# Fitting a nanobody to a YtkA-like domain

A methionine sits on one strand of this target, offering a long, flexible, oily side chain to whatever settles over it. The target is a YtkA-like domain-containing protein from unclassified Gammaproteobacteria, and the binder is a nanobody. All structures and outcomes here are computed, and none comes from measurement.

Target sequence: MKKNKFHASTLWTTALFLLLPLSIIAAESGIEATQGKSWKSAAGKFRVSYSSELEPIIINQIHHWILHLETIDGEPVPDAEIIVTGGMPAHNHGLPTSPRSTQYLGNGDYQIEGMRFHMAGYWEITVTINTGGVSDMVLIPLEL

Starting nanobody: EVQLVESGGGLVQAGGSLRLSCVASGIPISSRFLAWYRQPPGNERDWVATIHRGITLYADSVKGRFTVSRDNAKNTLYLQMNSLEPEDTATYYCWDMRDDIWGQGTLVTVSS

In silico complex, binder last:
Amino acid sequence: MKKNKFHASTLWTTALFLLLPLSIIAAESGIEATQGKSWKSAAGKFRVSYSSELEPIIINQIHHWILHLETIDGEPVPDAEIIVTGGMPAHNHGLPTSPRSTQYLGNGDYQIEGMRFHMAGYWEITVTINTGGVSDMVLIPLEL
Amino acid sequence: EVQLVESGGGLVQAGGSLRLSCVASGIPISSRFLAWYRQPPGNERDWVATIHRGITLYADSVKGRFTVSRDNAKNTLYLQMNSLEPEDTATYYCWDMRDDIWGQGTLVTVSS
């Protein structure tokens, strides 16, 4: 007589619950937003990037930028004096406004108020950085 | 195409003076963000001075001794170096930040 007894005594069905890890790739919350460019300062002490309130920048519309300032090693820089100037080399004039740093936002971010561009074309934005007795300067090229 | 050619390097005694020139071709230097760098023997390039739109900046090690200037009519950037020290011995380069163009350099040797 055949006996089918090995089923009951040897099987531990422990695999009932397969917790599939739902590796839902969370949507990228980090801002790779603009494929953002950064610019190294002339003395090589800092790296600067920016984001504009306006994307795209609209001619003659006043707006703000957020400037991000870090050391070359990626450490955020608090307590810097930021001076923003600029102009169009081909037209030999500056910005129509006097942008200014109005607030430190933390994590190396500075609110720059009073950005306005009155002409389309090639602009050069100069960011002068003074902190801890160090002075440096960054050129940001901008095509509008 | 922008081209930068440095000249004026040589051997000078400590305490002496030297003026370097960087002649640009292919674009007017008046519109450019320009800098001097130097590379001491066996070391990395170090920033020396920057000029853009009448704003000048200097490394602490050269402040009060070096002056950067330009002559737009000659399309030439200058570095006036006074009170030279043996530590100023380096190859000096000019640099155009917009196009990332370097000259070939000019050697300055300061002897004690």
């Amino acid at each position: 007589m055949k006996k089918n007894k090995f089923h009951a005594s040897t099987l531990w069905t422990t695999a009932l619950f397969l917790l599939l890890p739902l590796s839902i790739i969370a949507a990228e919350s980090g801002i790779e937003a603009t494929q953002g460019k950064s610019w190294k300062s002339a003395a090589g002490k800092f790296r600067v990037s920016y984001s504009s309130e306006l994307e795209p920048i609209i001619i003659n519309q006043i707006h703000h930028w957020i400037l991000h300032l870090e050391t070359i090693d990626g450490e955020p820089v608090p307590d810097a004096e930021i001076i923003v100037t600029g102009g169009m080399p081909a037209h030999n004039h500056g910005l129509p406004t006097s942008p200014r740093s109005t607030q430190y936002l933390g994590n190396g971010d500075y609110q720059i108020e009073g950005m306005r561009f009155h002409m389309a074309g090639y602009w050069e934005i100069t960011v002068t950085i003074n902190t801890g007795g160090v002075s440096d300067m960054v050129l940001i090229p901008l095509e509008l | 195409e922008v081209q930068l050619v440095e000249s004026g390097g040589g051997l000078v005694q400590a305490g002496g003076s030297l003026r370097l020139s960087c002649v640009a071709s292919g674009i007017p230097i008046s519109s450019r963000f320009l800098a001097w760098y130097r590379q001491p023997p066996g070391n990395e390039r170090d920033w020396v001075a920057t000029i853009h739109r009448g704003i000048t900046l200097y490394a602490d090690s050269v402040k009060g001794r070096f002056t950067v200037s330009r002559d737009n009519a000659k399309n030439t950037l200058y570095l006036q170096m006074n009170s030279l020290e043996p530590e100023d011995t380096a190859t000096y380069y000019c640099w155009d930040m917009r196009d990332d163009i370097w000259g070939q350099g000019t050697l300055v040797t300061v002897s004690s």

Numbering runs sequentially along each chain, without an antibody scheme. The methionine is target M137, touched at the start by the binder's F33 in CDR1 and its I55 and L57 in CDR2. Binder R98, in CDR3, forms a salt bridge with target E124, and framework Y37 hydrogen-bonds to the backbone of target A42.

Each trial makes several swaps in the template, the best binder so far.

## CDR1 and its neighboring loops

Does F33L+R53Y+L57R raise, lower or preserve predicted binding? It roughly preserves it, and the template stays. Binder Y53 settles against the target loop from G86 to H93, hydrogen-bonding to the G87 backbone and to E124. But the pose shifts, leaving binder L33 only grazing the target and R57 away from the target's S135 to M137 stretch. Gains and losses may cancel.

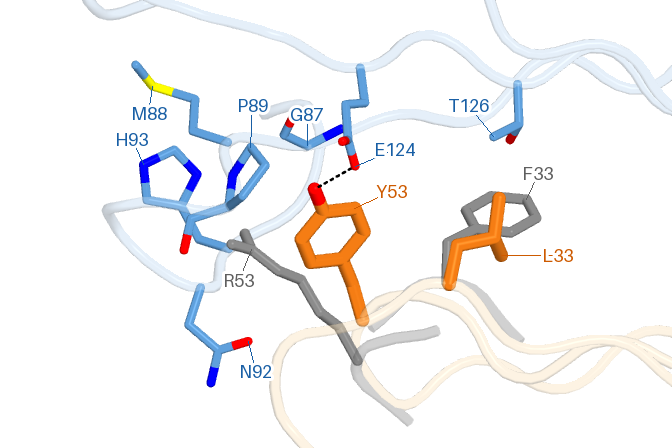
R53Y and F33L near target G87, P89, E124 and T126, with the old binder laid onto the new pose, old side chains gray, new ones orange and target residues blue. Throughout, dashed lines are the polar contacts of just the one model drawn; a bond that most other predictions lack is treated as absent in the text.

Suppose someone claims that S31G+I55L+L57R binds about as well as the template. True or false? False; it is predicted to bind worse, and no reliable pose emerges. Glycine removes the side chain that met target P89, while arginine brings charge to the contact with target M137. Either could contribute.

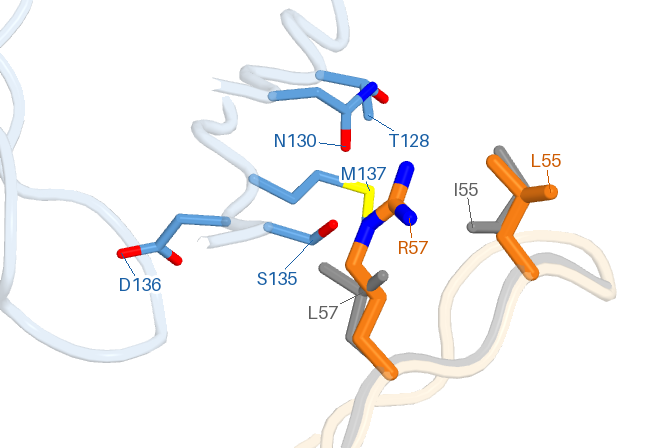
L57R and I55L, laid onto the earlier pose, near target S135, D136 and M137.

Does S31W+F33L+R98V help or hurt? It helps predicted binding greatly and becomes the template. Where serine reached only target P89, binder W31 spreads across G87, P89, N92 and H93 and hydrogen-bonds to N92. Binder L33 keeps target M137 and L139, while V98 trades the salt bridge for contact with L139. Broader nonpolar packing may explain the gain, though no swap is tested alone.

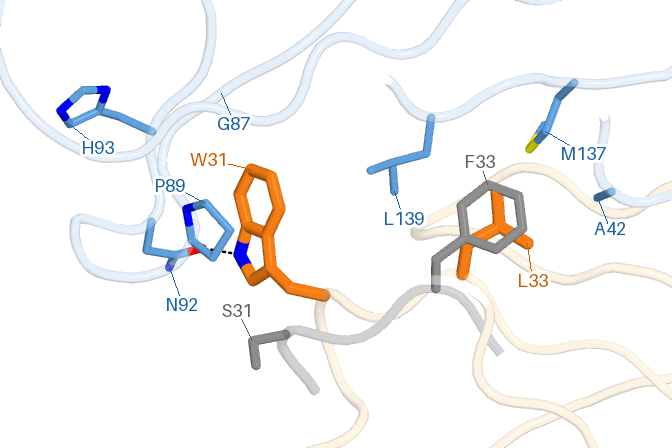
S31W and F33L with target G87, P89, N92, H93, M137 and L139.

What consequence does L33G+L57F+V98F have? Predicted binding becomes much weaker, with no dependable pose. Glycine strips away the leucine that covered target M137 and L139, and two rigid rings replace smaller aliphatic side chains. A hole in one place and crowding in others is a plausible reading.

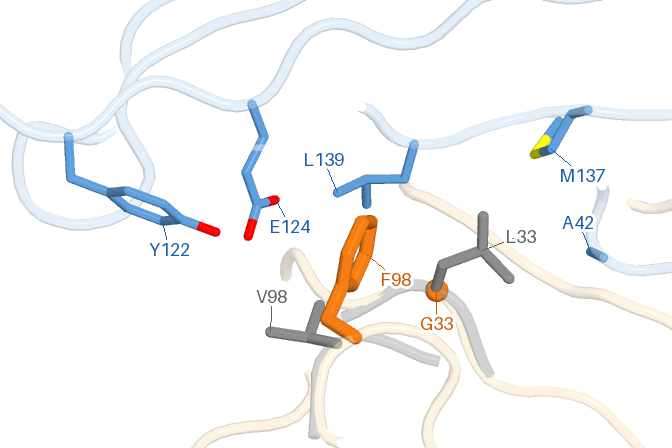
V98F and L33G, laid onto the earlier pose, near target Y122, E124, M137 and L139.

Would W31H+L57Y+M97F raise, lower or preserve binding? It lowers predicted binding sharply, and the binder's position becomes uncertain. Histidine offers less surface to the target's P89 loop than tryptophan. Binder M97 lay against target S41 and A42, where a phenyl ring may be less able to adapt than a flexible methionine.

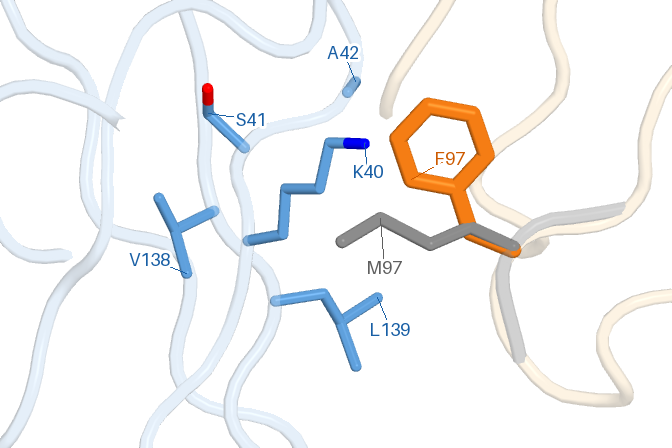
M97F, laid onto the earlier pose, near target S41, A42 and L139.

## CDR2 and the M137 strand

Is it true that W31F+R53K+I55L and the template bind about equally? No; the variant is predicted to be far worse and cannot be placed with confidence. Phenylalanine cannot make the tryptophan's hydrogen bond to target N92, and leucine moves the branch point of the side chain touching target M137. Binder R53 had no lasting contact to lose.

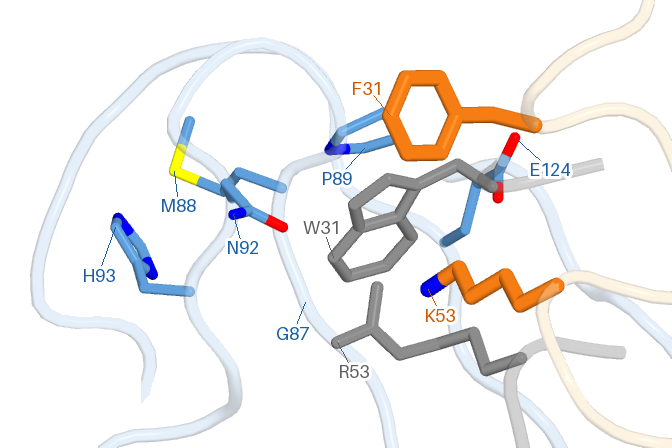
W31F and R53K beside target G87, P89, N92 and H93.

Is R53S+I55L+L57Y+V98A a help or a hindrance? It is a severe hindrance to predicted binding, and no trustworthy pose remains. Both CDR2 side chains that rested on target M137 change shape, and alanine offers target L139 less surface than valine. These possible costs cannot be separated.

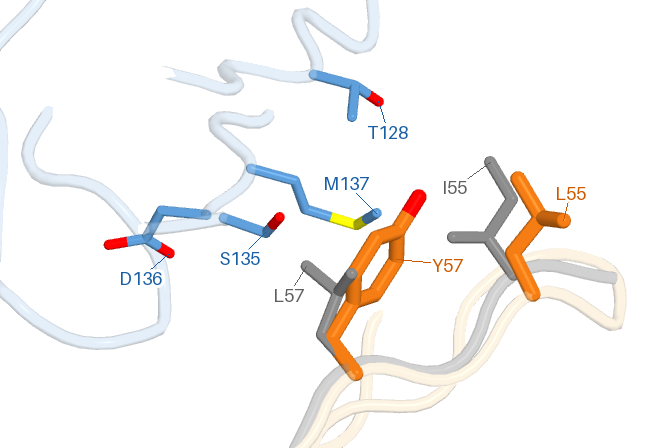
L57Y and I55L, laid onto the earlier pose, near target S135, D136 and M137.

What does I55V+L57V+V98L do to binding? It weakens it in the prediction. Both valines still reach target M137, but binder V57 misses target D136. Binder L98 adds target P141, yet binder L33 loses target L139 and binder H52 loses target M137. The shorter CDR2 side chains may leave the strand less snugly covered.

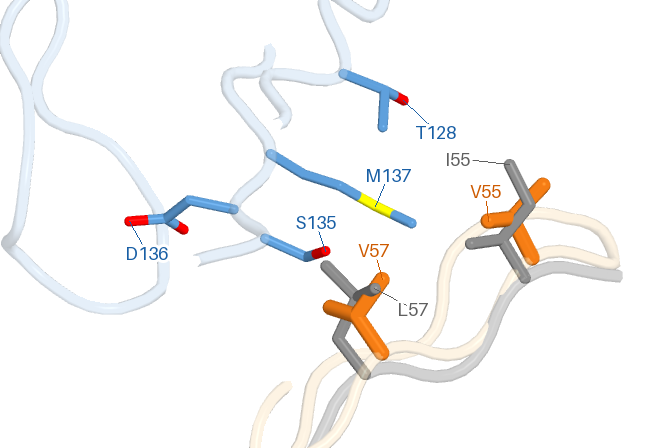
L57V and I55V beside target S135, D136 and M137.

Does T50V+I55L+L57I raise, lower or preserve predicted binding? It lowers it steeply, leaving no convincing pose. Binder T50, which only brushed target A42 and M137, loses its hydroxyl, and the other two swaps merely rearrange the same atoms. Side-chain shape may matter here as much as oiliness.

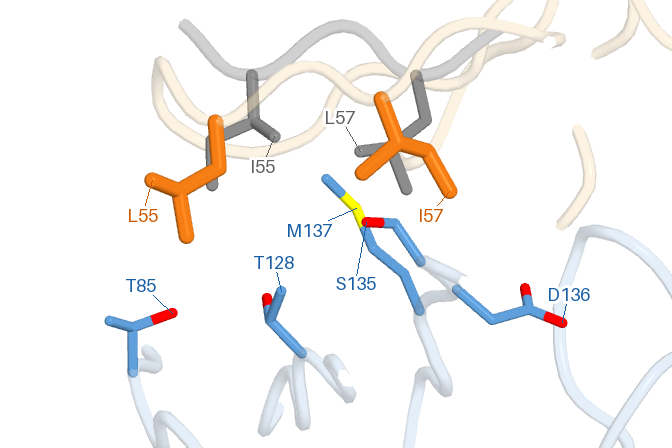
L57I and I55L near target T128, S135, D136 and M137.

## Around target P89 and E124

Take the claim that W31I+M97V+V98R binds about as well as the template. Does it hold? No; the variant is predicted to bind far better and becomes the template. The pose shifts, and binder R98 again lies against target Y122 and pairs its positive charge with E124. Binder I31 and V97 make only glancing contacts, giving up the packing of their predecessors. The salt bridge is a likely contributor, but the contacts alone do not explain so large a gain.

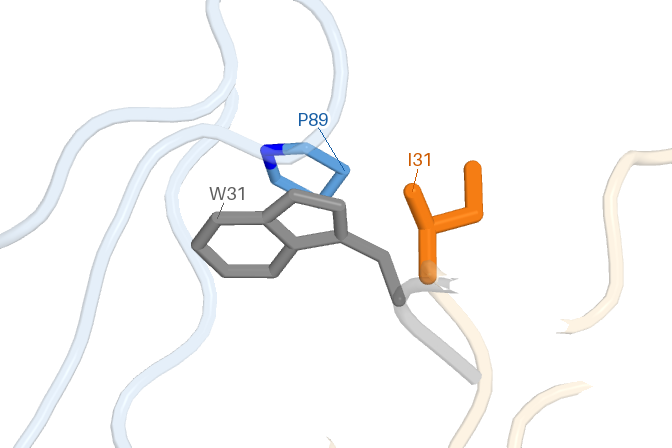
W31I near target P89, with the old binder laid onto the new pose.

Does I31W+L33F+I55L+R98P help or hurt? It hurts predicted binding badly. In a shifted pose, binder W31 meets target P89 and N92, L55 keeps target M137, and F33 spreads over target A42, T126 and M137 to L139. Binder P98 touches target L139 but cannot form the salt bridge. Broader contact evidently need not mean a better fit.

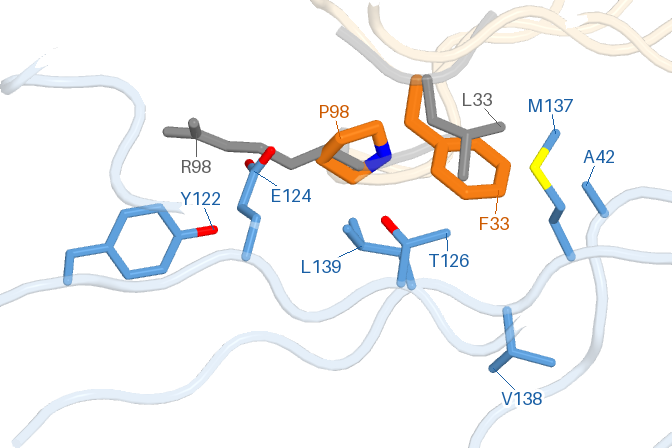
L33F and R98P with target A42, Y122, E124, M137 and L139.

What follows from I29L+I31T+R53E+V97M? Predicted binding becomes stronger, and this is the new template. As the pose shifts, binder T31 rests on target P89, and M97 reaches target S41, A42 and L139, where valine only grazed A42. Binder H52 gains target L139, and R98 now presses against target P89 and E124. Binder L29 and E53 make no steady contact, so any part they play is unexplained.

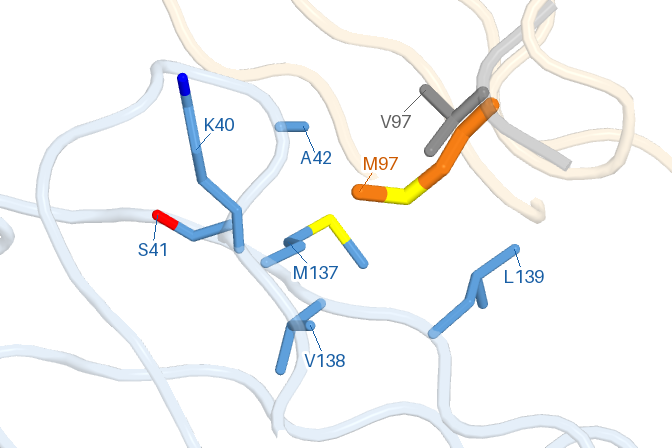
V97M among target S41, A42, M137 and L139.

## CDR3 and the A42 loop

Will I55G+W95M+R98S raise, lower or preserve binding? It is expected to lower it greatly, and the model finds no secure pose. The swaps remove the isoleucine on target M137, the ring on target A42 and the charge facing target E124. Losing these supports together probably leaves too little to orient the binder.

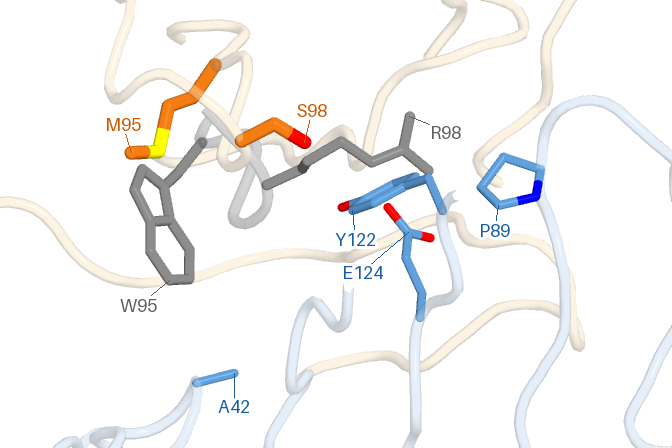
R98S and W95M near target A42, P89, Y122 and E124.

True or false: T31D+T50P+H52P+M97Y binds about as well as the template? False; it is predicted to be far worse, with its placement unresolved. Binder H52 had hydrogen-bonded to target T126 and lain against T126, M137 and L139. Proline cannot supply that bond, and two prolines may distort CDR2. Aspartate also puts a charge where threonine met the nonpolar target P89.

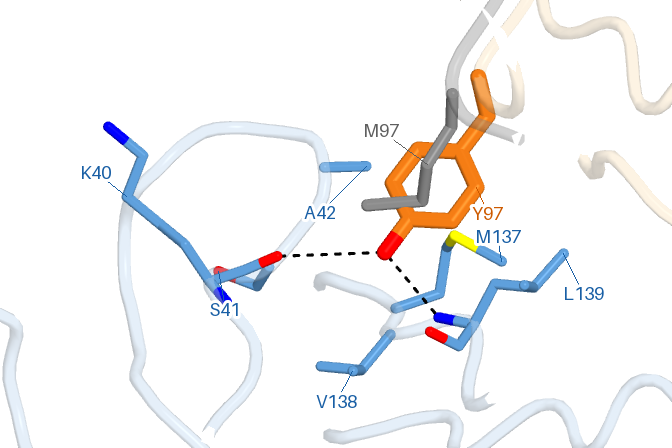
M97Y beside target S41, A42 and L139.

Does T31M+L33F+W95M+M97Y help or hurt? It hurts predicted binding greatly. The pose shifts, with binder M31 only skimming the target and M95 losing target A42. Binder F33 adds target A42 and M137, and Y97 hydrogen-bonds to the target's A42 backbone, but both Y97 and binder H52 are now off target L139. The new rings may displace a better arrangement.

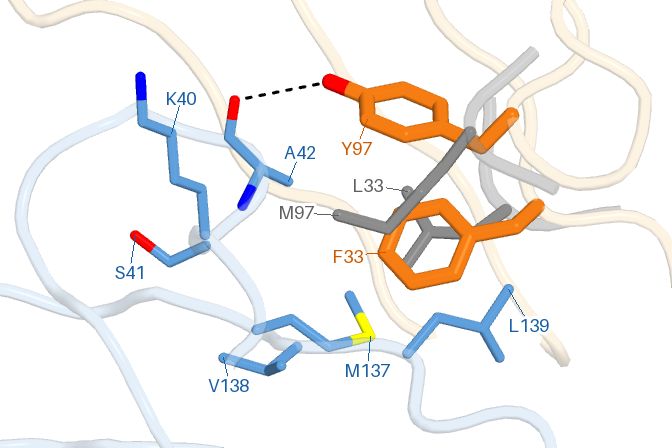
L33F and M97Y near target S41, A42, M137 and L139.

What consequence does P28T+T31F+G54S+M97A have? Binding becomes much weaker in the prediction. Binder A97 scarcely reaches target L139 and leaves S41 and A42, while binder F31 lands on target N92 instead of P89. The pose shifts, and binder H52 also loses target L139, suggesting looser packing there. Binder T28 and S54 have no lasting contacts but could alter loop shape.

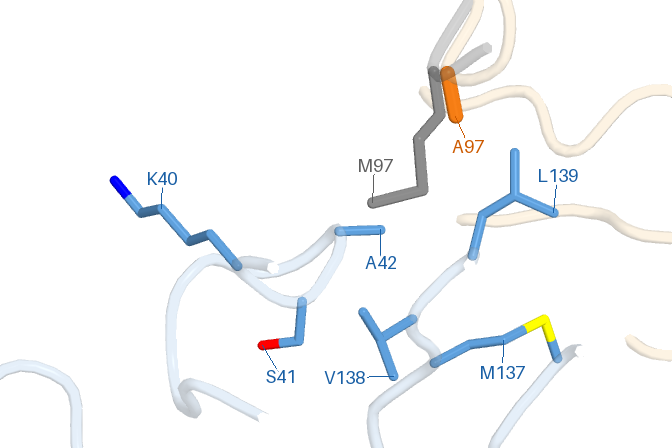
M97A near target S41, A42 and L139.

Does T31L+I55T+M97V raise, lower or preserve predicted binding? It lowers it. Binder L31 touches target P89 and N92, and the more polar T55 stays on target M137. Binder V97 keeps target L139 but loses S41 and A42. Binder H52 leaves target L139, and R98 trades target P89 for Y122 and L139. Valine's shorter reach may contribute, although an earlier improved design also carried it.

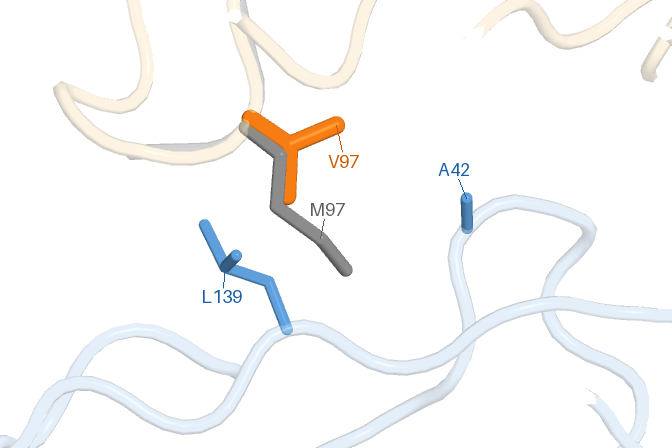
M97V near target A42 and L139, with the old binder laid onto the new pose.

Would it be true to say that L33Y+T50I+R98A binds about as well as the template? No; it is predicted to bind far worse, without a credible pose. Alanine removes the salt bridge to target E124. Tyrosine puts a polar-tipped ring where leucine met target L139, and isoleucine adds bulk near target A42 and M137, so crowding may compound the loss.

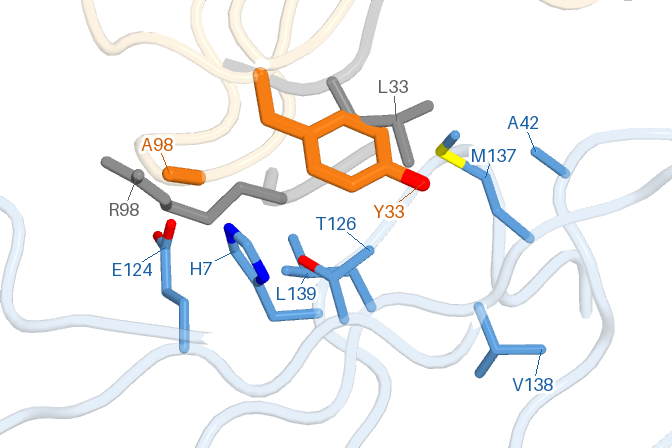
L33Y and R98A with target A42, E124, M137 and L139.

## The whole interface

The best design is the template made by I29L+I31T+R53E+V97M. It differs from the start by I29L+S31T+F33L+R53E and is predicted to bind far better, with a confidently modelled interface.

Final nanobody: EVQLVESGGGLVQAGGSLRLSCVASGIPLSTRLLAWYRQPPGNERDWVATIHEGITLYADSVKGRFTVSRDNAKNTLYLQMNSLEPEDTATYYCWDMRDDIWGQGTLVTVSS

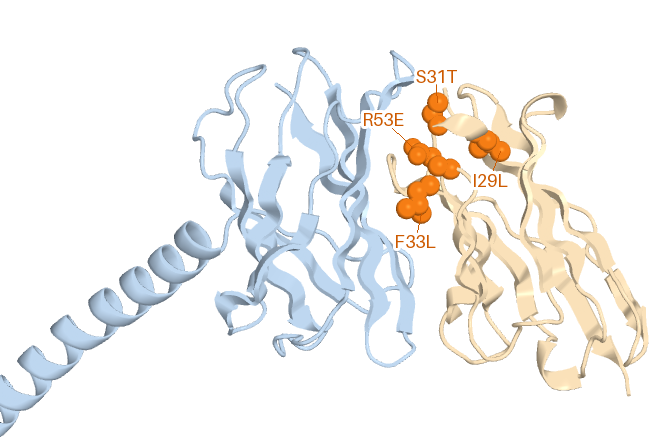
The final complex, with the target pale blue, the binder pale orange and the side chains that differ from the start as orange spheres.

Since swaps always come in groups, the preferences at single positions are inferences. The predictions favor close nonpolar cover of target M137 and L139 by binder L33, I55 and L57, with H52 joining them and hydrogen-bonding to target T126. Every variant that changes I55 fares worse, and none that changes L57 improves.

At target E124, they favor the positive charge of binder R98, although valine serves in one improved design. Target P89 is met by a compact threonine at binder position 31, with tryptophan workable in a different setting. The target's S41 to K45 loop takes a backbone hydrogen bond from binder Y37, aromatic packing from W47 and W95, and a flexible M97 that also reaches target L139.

The predictions argue against introducing aromatic rings at binder positions 33, 57 and 97, putting prolines in CDR2, or cutting contact residues down to glycine or alanine. They favor side chains shaped to fit this surface over those that simply touch more of it.